# Designing an antibody Fv against a YdhG-like protein

The target is a YdhG-like domain-containing protein from unclassified Candidatus Saccharibacteria, possibly just one domain of it.

Target sequence: MHPLRPKVENIDEYLKLFPSDTQEKLEQIRTLIKESAPDTTETISYAIPCYKLGKKPVIYFAGYEKHVGIYPLPHNIDEAFEKELSSYVAGKGTLKFMLDQPLPIALIKKVILHKYAEAARNT

Starting Fv, each chain numbered sequentially: VH: EVQLVESGGGLVQPGGSLRLSCAASGYDLEFSEVNWVRQAPGKGLEWVGRIIVVIGLTQYSGKFKGRFTISADTSKNTAYLQMNSLRAEDTAVYYCAREADDDTTALTVWGQGTLVTVSS VL: DIQMTQSPSSLSASVGDRVTITCRSSQSLTSGSGNNFLEWYQQKPGKAPKLLIYKASNLQSGVPSRFSGSGSGTDFTLTISSLQPEDFATYYCFQTYSPPYTFGQGTKVEIK

All structures and binding outcomes here are computed predictions, not assay measurements.

## Candidate 1: heavy I52T

Checked in silico, heavy I52T looks like a downgrade. In CDR-H2, I52 rests against target Y46, whereas with threonine the complex cannot be modelled reliably. The shorter, more polar side chain probably makes a poorer partner for the aromatic ring. Isoleucine stays.

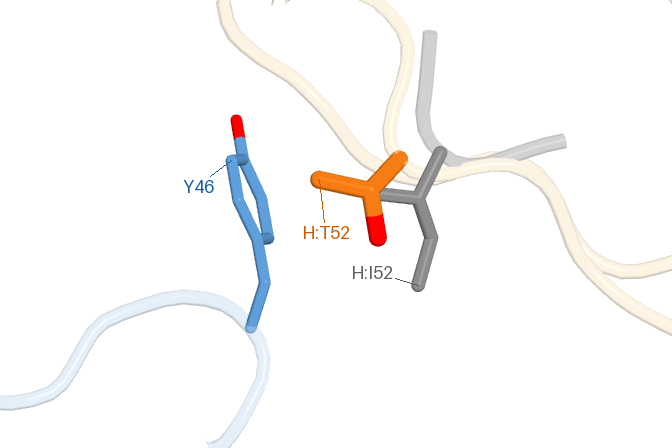
Heavy I52T beside target Y46, with the old side chain gray, the new one orange and target residues blue. In every panel, a dashed line is a polar contact in that particular model; the text follows the consensus of the predictions, so the two can differ.

## Candidate 2: light F37I

Light F37I leaves predicted affinity about where it is. F37, in CDR-L1, lies against target K7 and E9, while isoleucine reaches only K7. Light T96 loses its backbone hydrogen bond to that lysine, but heavy T105 forms a hydrogen bond to it, which may compensate. The mutation is not kept.

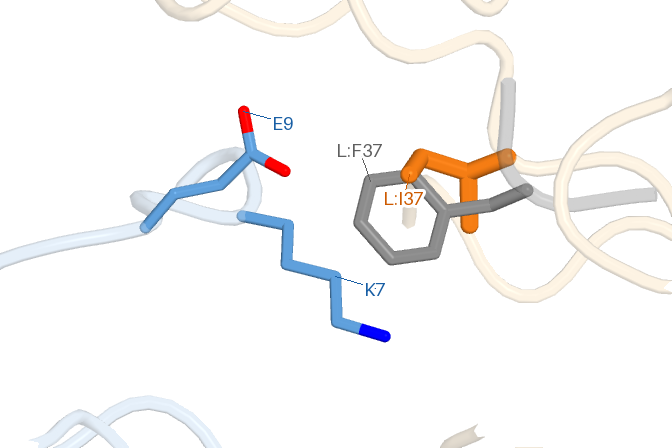
Light F37I with target K7 and E9.

## Candidate 3: light Y97R

The binder is changed by light Y97R, with no net effect on predicted binding. The CDR-L3 tyrosine only grazes target K7; arginine meets target P6 and hydrogen-bonds to the K7 backbone. Meanwhile, light T96 trades its backbone bond to K7 for another hydrogen bond, and heavy F31 loses target P72. Gains and losses seem to cancel, and the starting design remains the best so far.

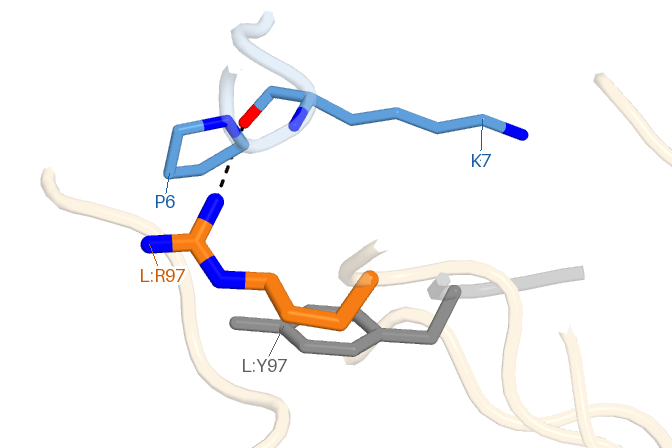
Light Y97R with target P6 and K7.

## Candidate 4: light S31T

In the model, light S31T looks like a large upgrade. The CDR-L1 serine hydrogen-bonds to target E9. Threonine preserves that bond and also nestles against target K7 and E9. Its extra methyl group plausibly supplies a snug fit against their carbon stems without sacrificing the hydroxyl. This becomes the best design so far.

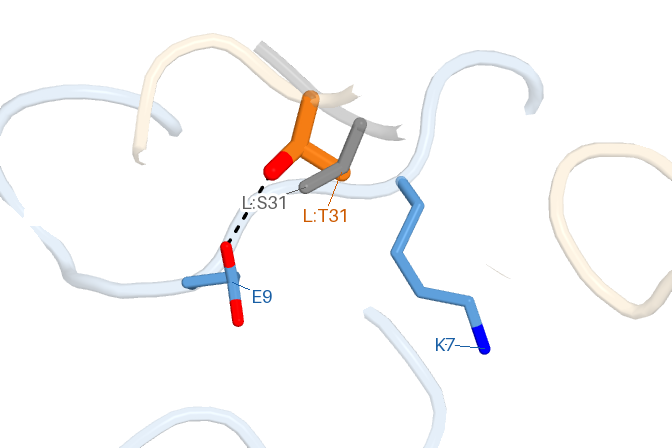
Light S31T with target K7 and E9.

## Candidate 5: light P99E

Light P99E weakens predicted affinity. The CDR-L3 proline brushes target R5, but glutamate settles against target L4 and forms no salt bridge with the arginine. A charge beside leucine may be costly, as may the loss of proline's restraint on the loop. Proline is retained.

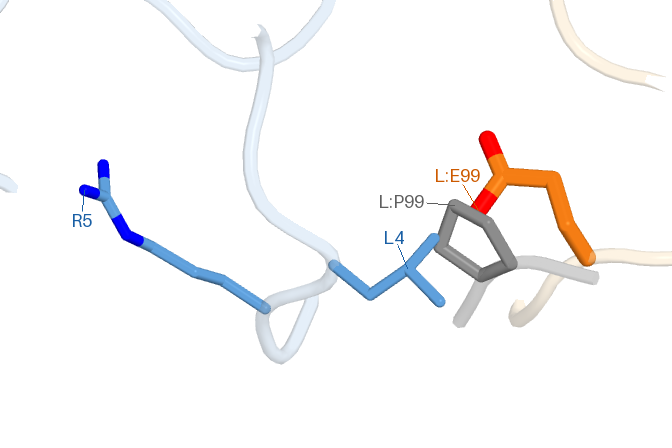
Light P99E with target L4 and R5.

## Candidate 6: light F37Y

With light F37Y, predicted binding is enhanced. Tyrosine maintains the ring's contacts with target K7 and E9 and adds a hydrogen bond to E9. A hydroxyl held within reach of the carboxylate apparently outweighs the loss of a backbone hydrogen bond between heavy F31 and target Y46. The mutation joins light S31T in the best design so far.

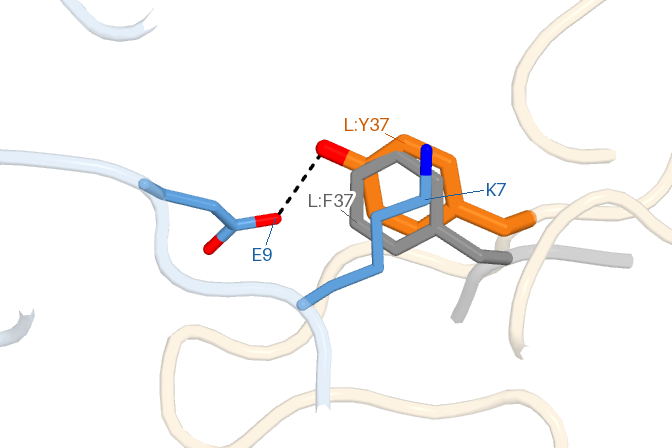
Light F37Y with target K7 and E9.

## Candidate 7: light G32L

Checked computationally, light G32L looks like a wash. The CDR-L1 glycine has no lasting contact with the target, while leucine leans on target E13. Neighboring light S33 gains a backbone hydrogen bond to E13 but loses its bond to target E9, and heavy E30 loses its bond to target H75. The contacts seem rearranged rather than improved, so glycine stays.

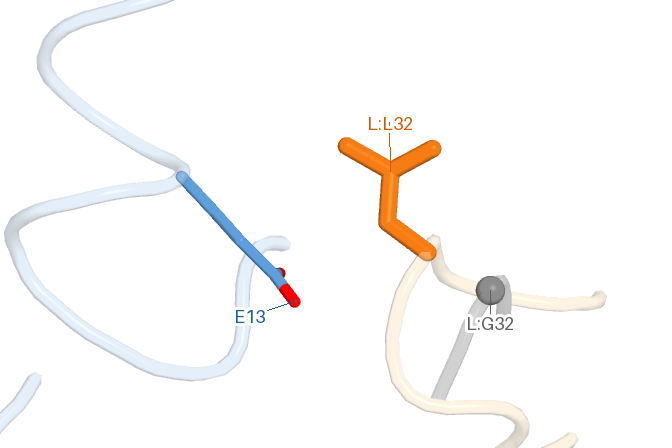
Light G32L with target E13.

## Candidate 8: light Y97R

Light Y97R, now tried alongside light T31 and Y37, lowers predicted affinity. Both tyrosine and arginine merely skim target P6 and K7, and the arginine's earlier backbone bonds do not appear. Heavy D102 gains a salt bridge to target K52, among other changes, but light S33 and heavy E30 lose their hydrogen bonds to target E9 and H75. The contacts give no clear cause, though the same mutation can evidently fare differently in a new background. It is dropped.

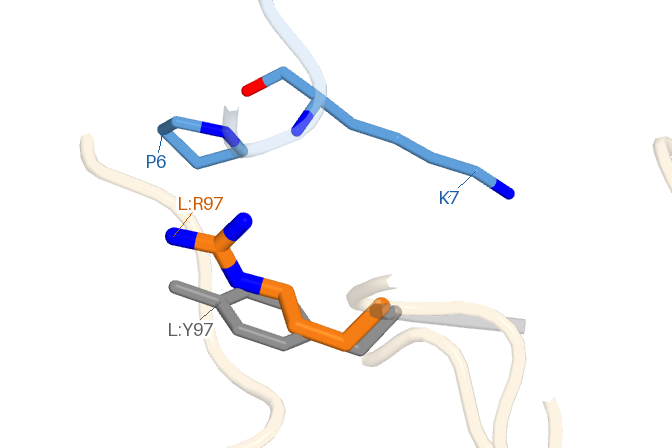
Light Y97R with target P6 and K7.

## Candidate 9: heavy Q59F

The binder receives heavy Q59F, and predicted binding is impaired. In CDR-H2, glutamine hardly reaches target L4, whereas phenylalanine sits against it. That pairing looks chemically sensible, but light S33 also loses its hydrogen bond to target E9. The same loss accompanies the neutral candidate 7, so it is an incomplete explanation. Glutamine stays.

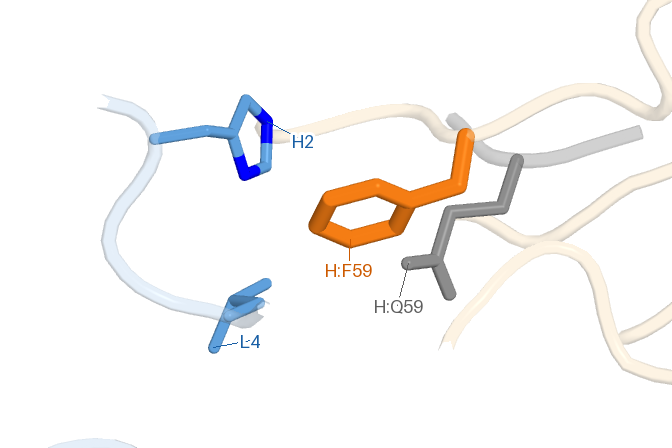
Heavy Q59F with target H2 and L4.

## Candidate 10: heavy L57F

Modelled, heavy L57F looks like a downgrade. Either side chain at this CDR-H2 position touches target H2. Heavy F31 and D102 gain contacts, but light T31 and Y37 stop resting against target E9, and T31 loses its hydrogen bond to it. The larger ring may shift the Fv at the light chain's expense. Leucine is kept.

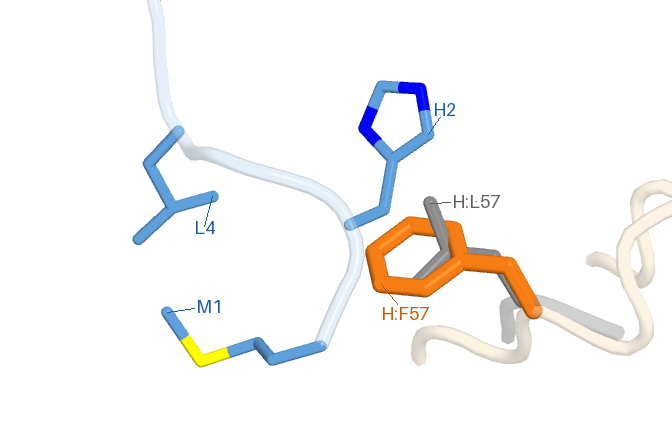
Heavy L57F with target M1, H2 and L4.

## Candidate 11: light S33D

Light S33D reduces predicted affinity. The CDR-L1 serine hydrogen-bonds to target E9, whereas aspartate brings a negative charge close to that glutamate. Light T31 also loses its hold on E9. Repulsion between the carboxylates is the likely cause, and the mutation is discarded.

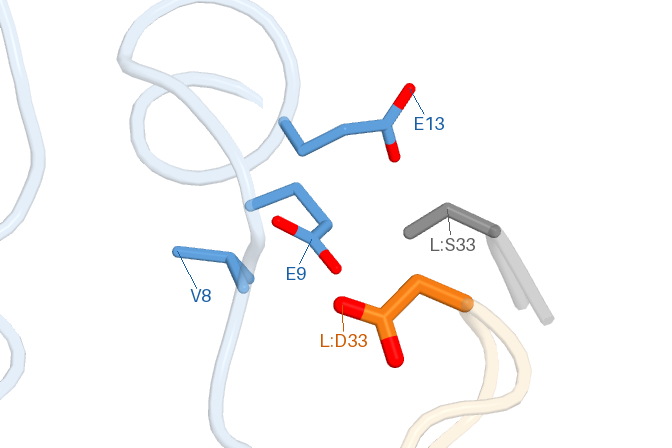
Light S33D with target V8, E9 and E13.

## Candidate 12: light T31Y

Changing the binder by light T31Y severely impairs predicted binding. Threonine fits against target K7 and E9 and hydrogen-bonds to E9; with tyrosine, no dependable binding arrangement emerges. Serine, threonine and tyrosine all carry a hydroxyl, so size probably decides here, with room for a methyl but not a ring. Threonine stays.

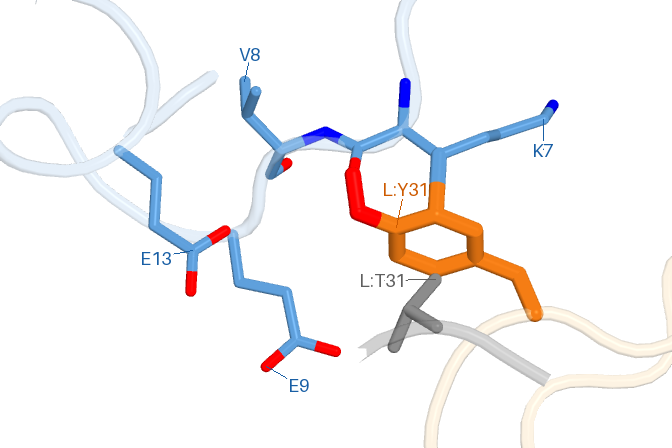
Light T31Y with target K7, V8, E9 and E13.

## Candidate 13: light Y37T

In silico, light Y37T looks like a major downgrade. Threonine still touches target K7 but gives up all of tyrosine's contact with target E9. Hydrogen bonds from light S33 to E9 and from the light T96 backbone to K7 vanish too. Since isoleucine roughly matches phenylalanine here, tyrosine's advantage seems to lie in carrying a hydroxyl far enough to meet E9, which threonine cannot. Tyrosine is retained.

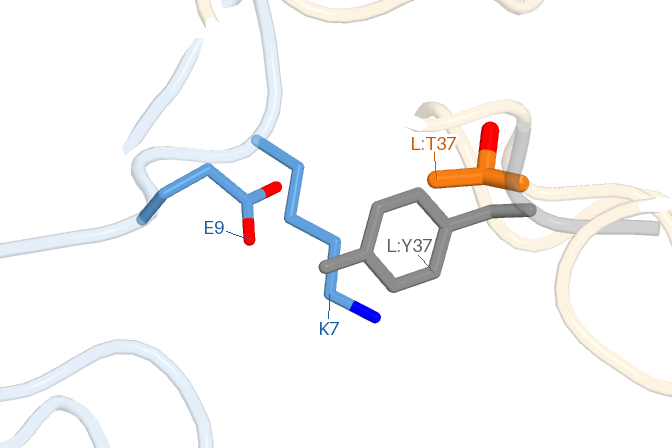
Light Y37T with target K7 and E9.

## Candidate 14: light S98I

Light S98I improves predicted affinity. The CDR-L3 serine makes no consistent contact, while isoleucine lies along target L4, R5 and P6. Covering the leucine, the proline and the arginine's stem with a hydrophobic side chain probably more than repays the hydrogen bonds lost by light S33 to target E9 and heavy E30 to target H75. This is now the best design so far.

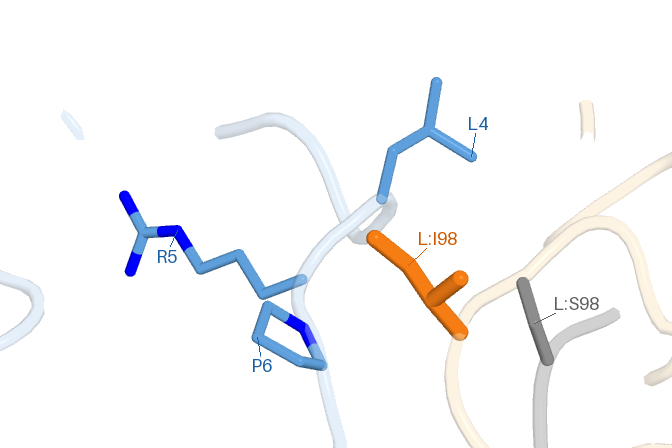
Light S98I with target L4, R5 and P6.

## Candidate 15: heavy I52T

Heavy I52T is applied to the current design, and a steep fall in predicted binding follows. As in candidate 1, isoleucine lies against target Y46, and threonine yields no trustworthy model of the complex. The light chain's improvements apparently cannot substitute for this hydrophobic contact. Isoleucine again stays.

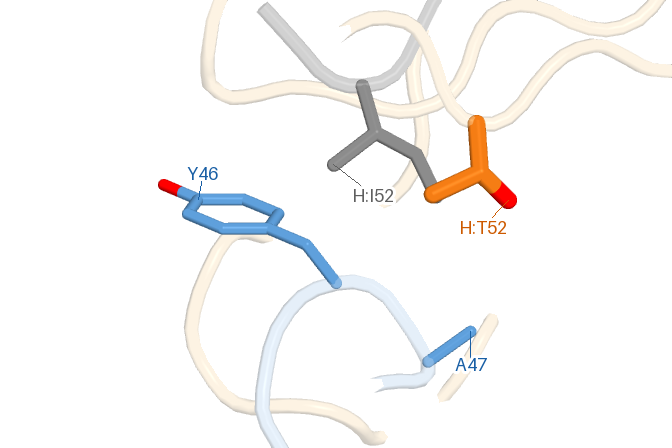
Heavy I52T with target Y46 and A47.

## Candidate 16: light T96N

Checked in the model, light T96N looks like an upgrade. Both residues at this CDR-L3 position hydrogen-bond to target K7 through their backbone, so the differences lie elsewhere. Light Y101 gains a hydrogen bond to K7, light Y97 moves from target P6 onto K7, and heavy L57 meets target R5. Light T31 releases K7, and light I98 releases R5. Asparagine may act indirectly, by adjusting the loop around the lysine. The mutation is kept.

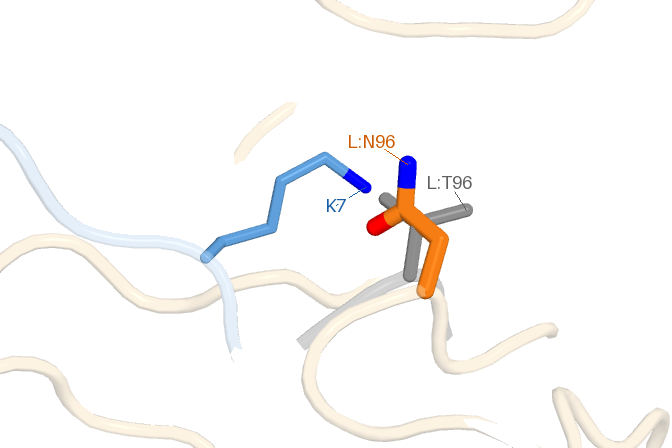
Light T96N with target K7.

## The final design

Candidate 16 is the best overall, combining light S31T, F37Y, T96N and S98I. It is predicted to bind far better than the starting design, and its interface is modelled with confidence.

Final sequence: VH: EVQLVESGGGLVQPGGSLRLSCAASGYDLEFSEVNWVRQAPGKGLEWVGRIIVVIGLTQYSGKFKGRFTISADTSKNTAYLQMNSLRAEDTAVYYCAREADDDTTALTVWGQGTLVTVSS VL: DIQMTQSPSSLSASVGDRVTITCRSSQSLTTGSGNNYLEWYQQKPGKAPKLLIYKASNLQSGVPSRFSGSGSGTDFTLTISSLQPEDFATYYCFQNYIPPYTFGQGTKVEIK

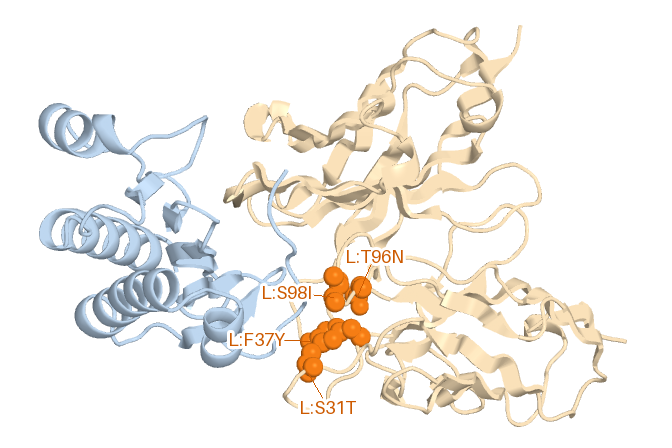
The final complex, with the target pale blue, the binder pale orange and side chains that differ from the start as orange spheres.

## What this target wants from a binder

The predictions favor a binder that engages both the target's N-terminal loop and the patch around its Y46.

Target E9 suits neutral hydrogen-bond donors, supplied in the final model by light N35 and Y37, with light S33 bonding to nearby target E13. Light 37 does best with tyrosine's long reach. Light 31 does best with compact threonine, although it has no listed role in the final interface's direct contacts. Target K7 takes backbone hydrogen bonds from light N96 and Y97, a hydrogen bond from light Y101 and a salt bridge from heavy E99. Target L4 and P6 favor a hydrophobic side chain at light 98.

The other patch is largely hydrophobic. Heavy I52 meets target Y46, heavy F31 and V54 cover target Y60 and P72, and heavy I55 meets target I48 and Y71. Heavy D101 adds a salt bridge to target K52. Of these binder positions, only heavy 52 is tested by mutation.

The predictions argue against threonine at heavy 52 or light 37, a bulky ring at light 31, and acidic residues at light 33 or 99. Phenylalanine at heavy 57 or 59 and arginine at light 97 bring no benefit and can cost predicted affinity. A new contact is worth judging together with what it displaces.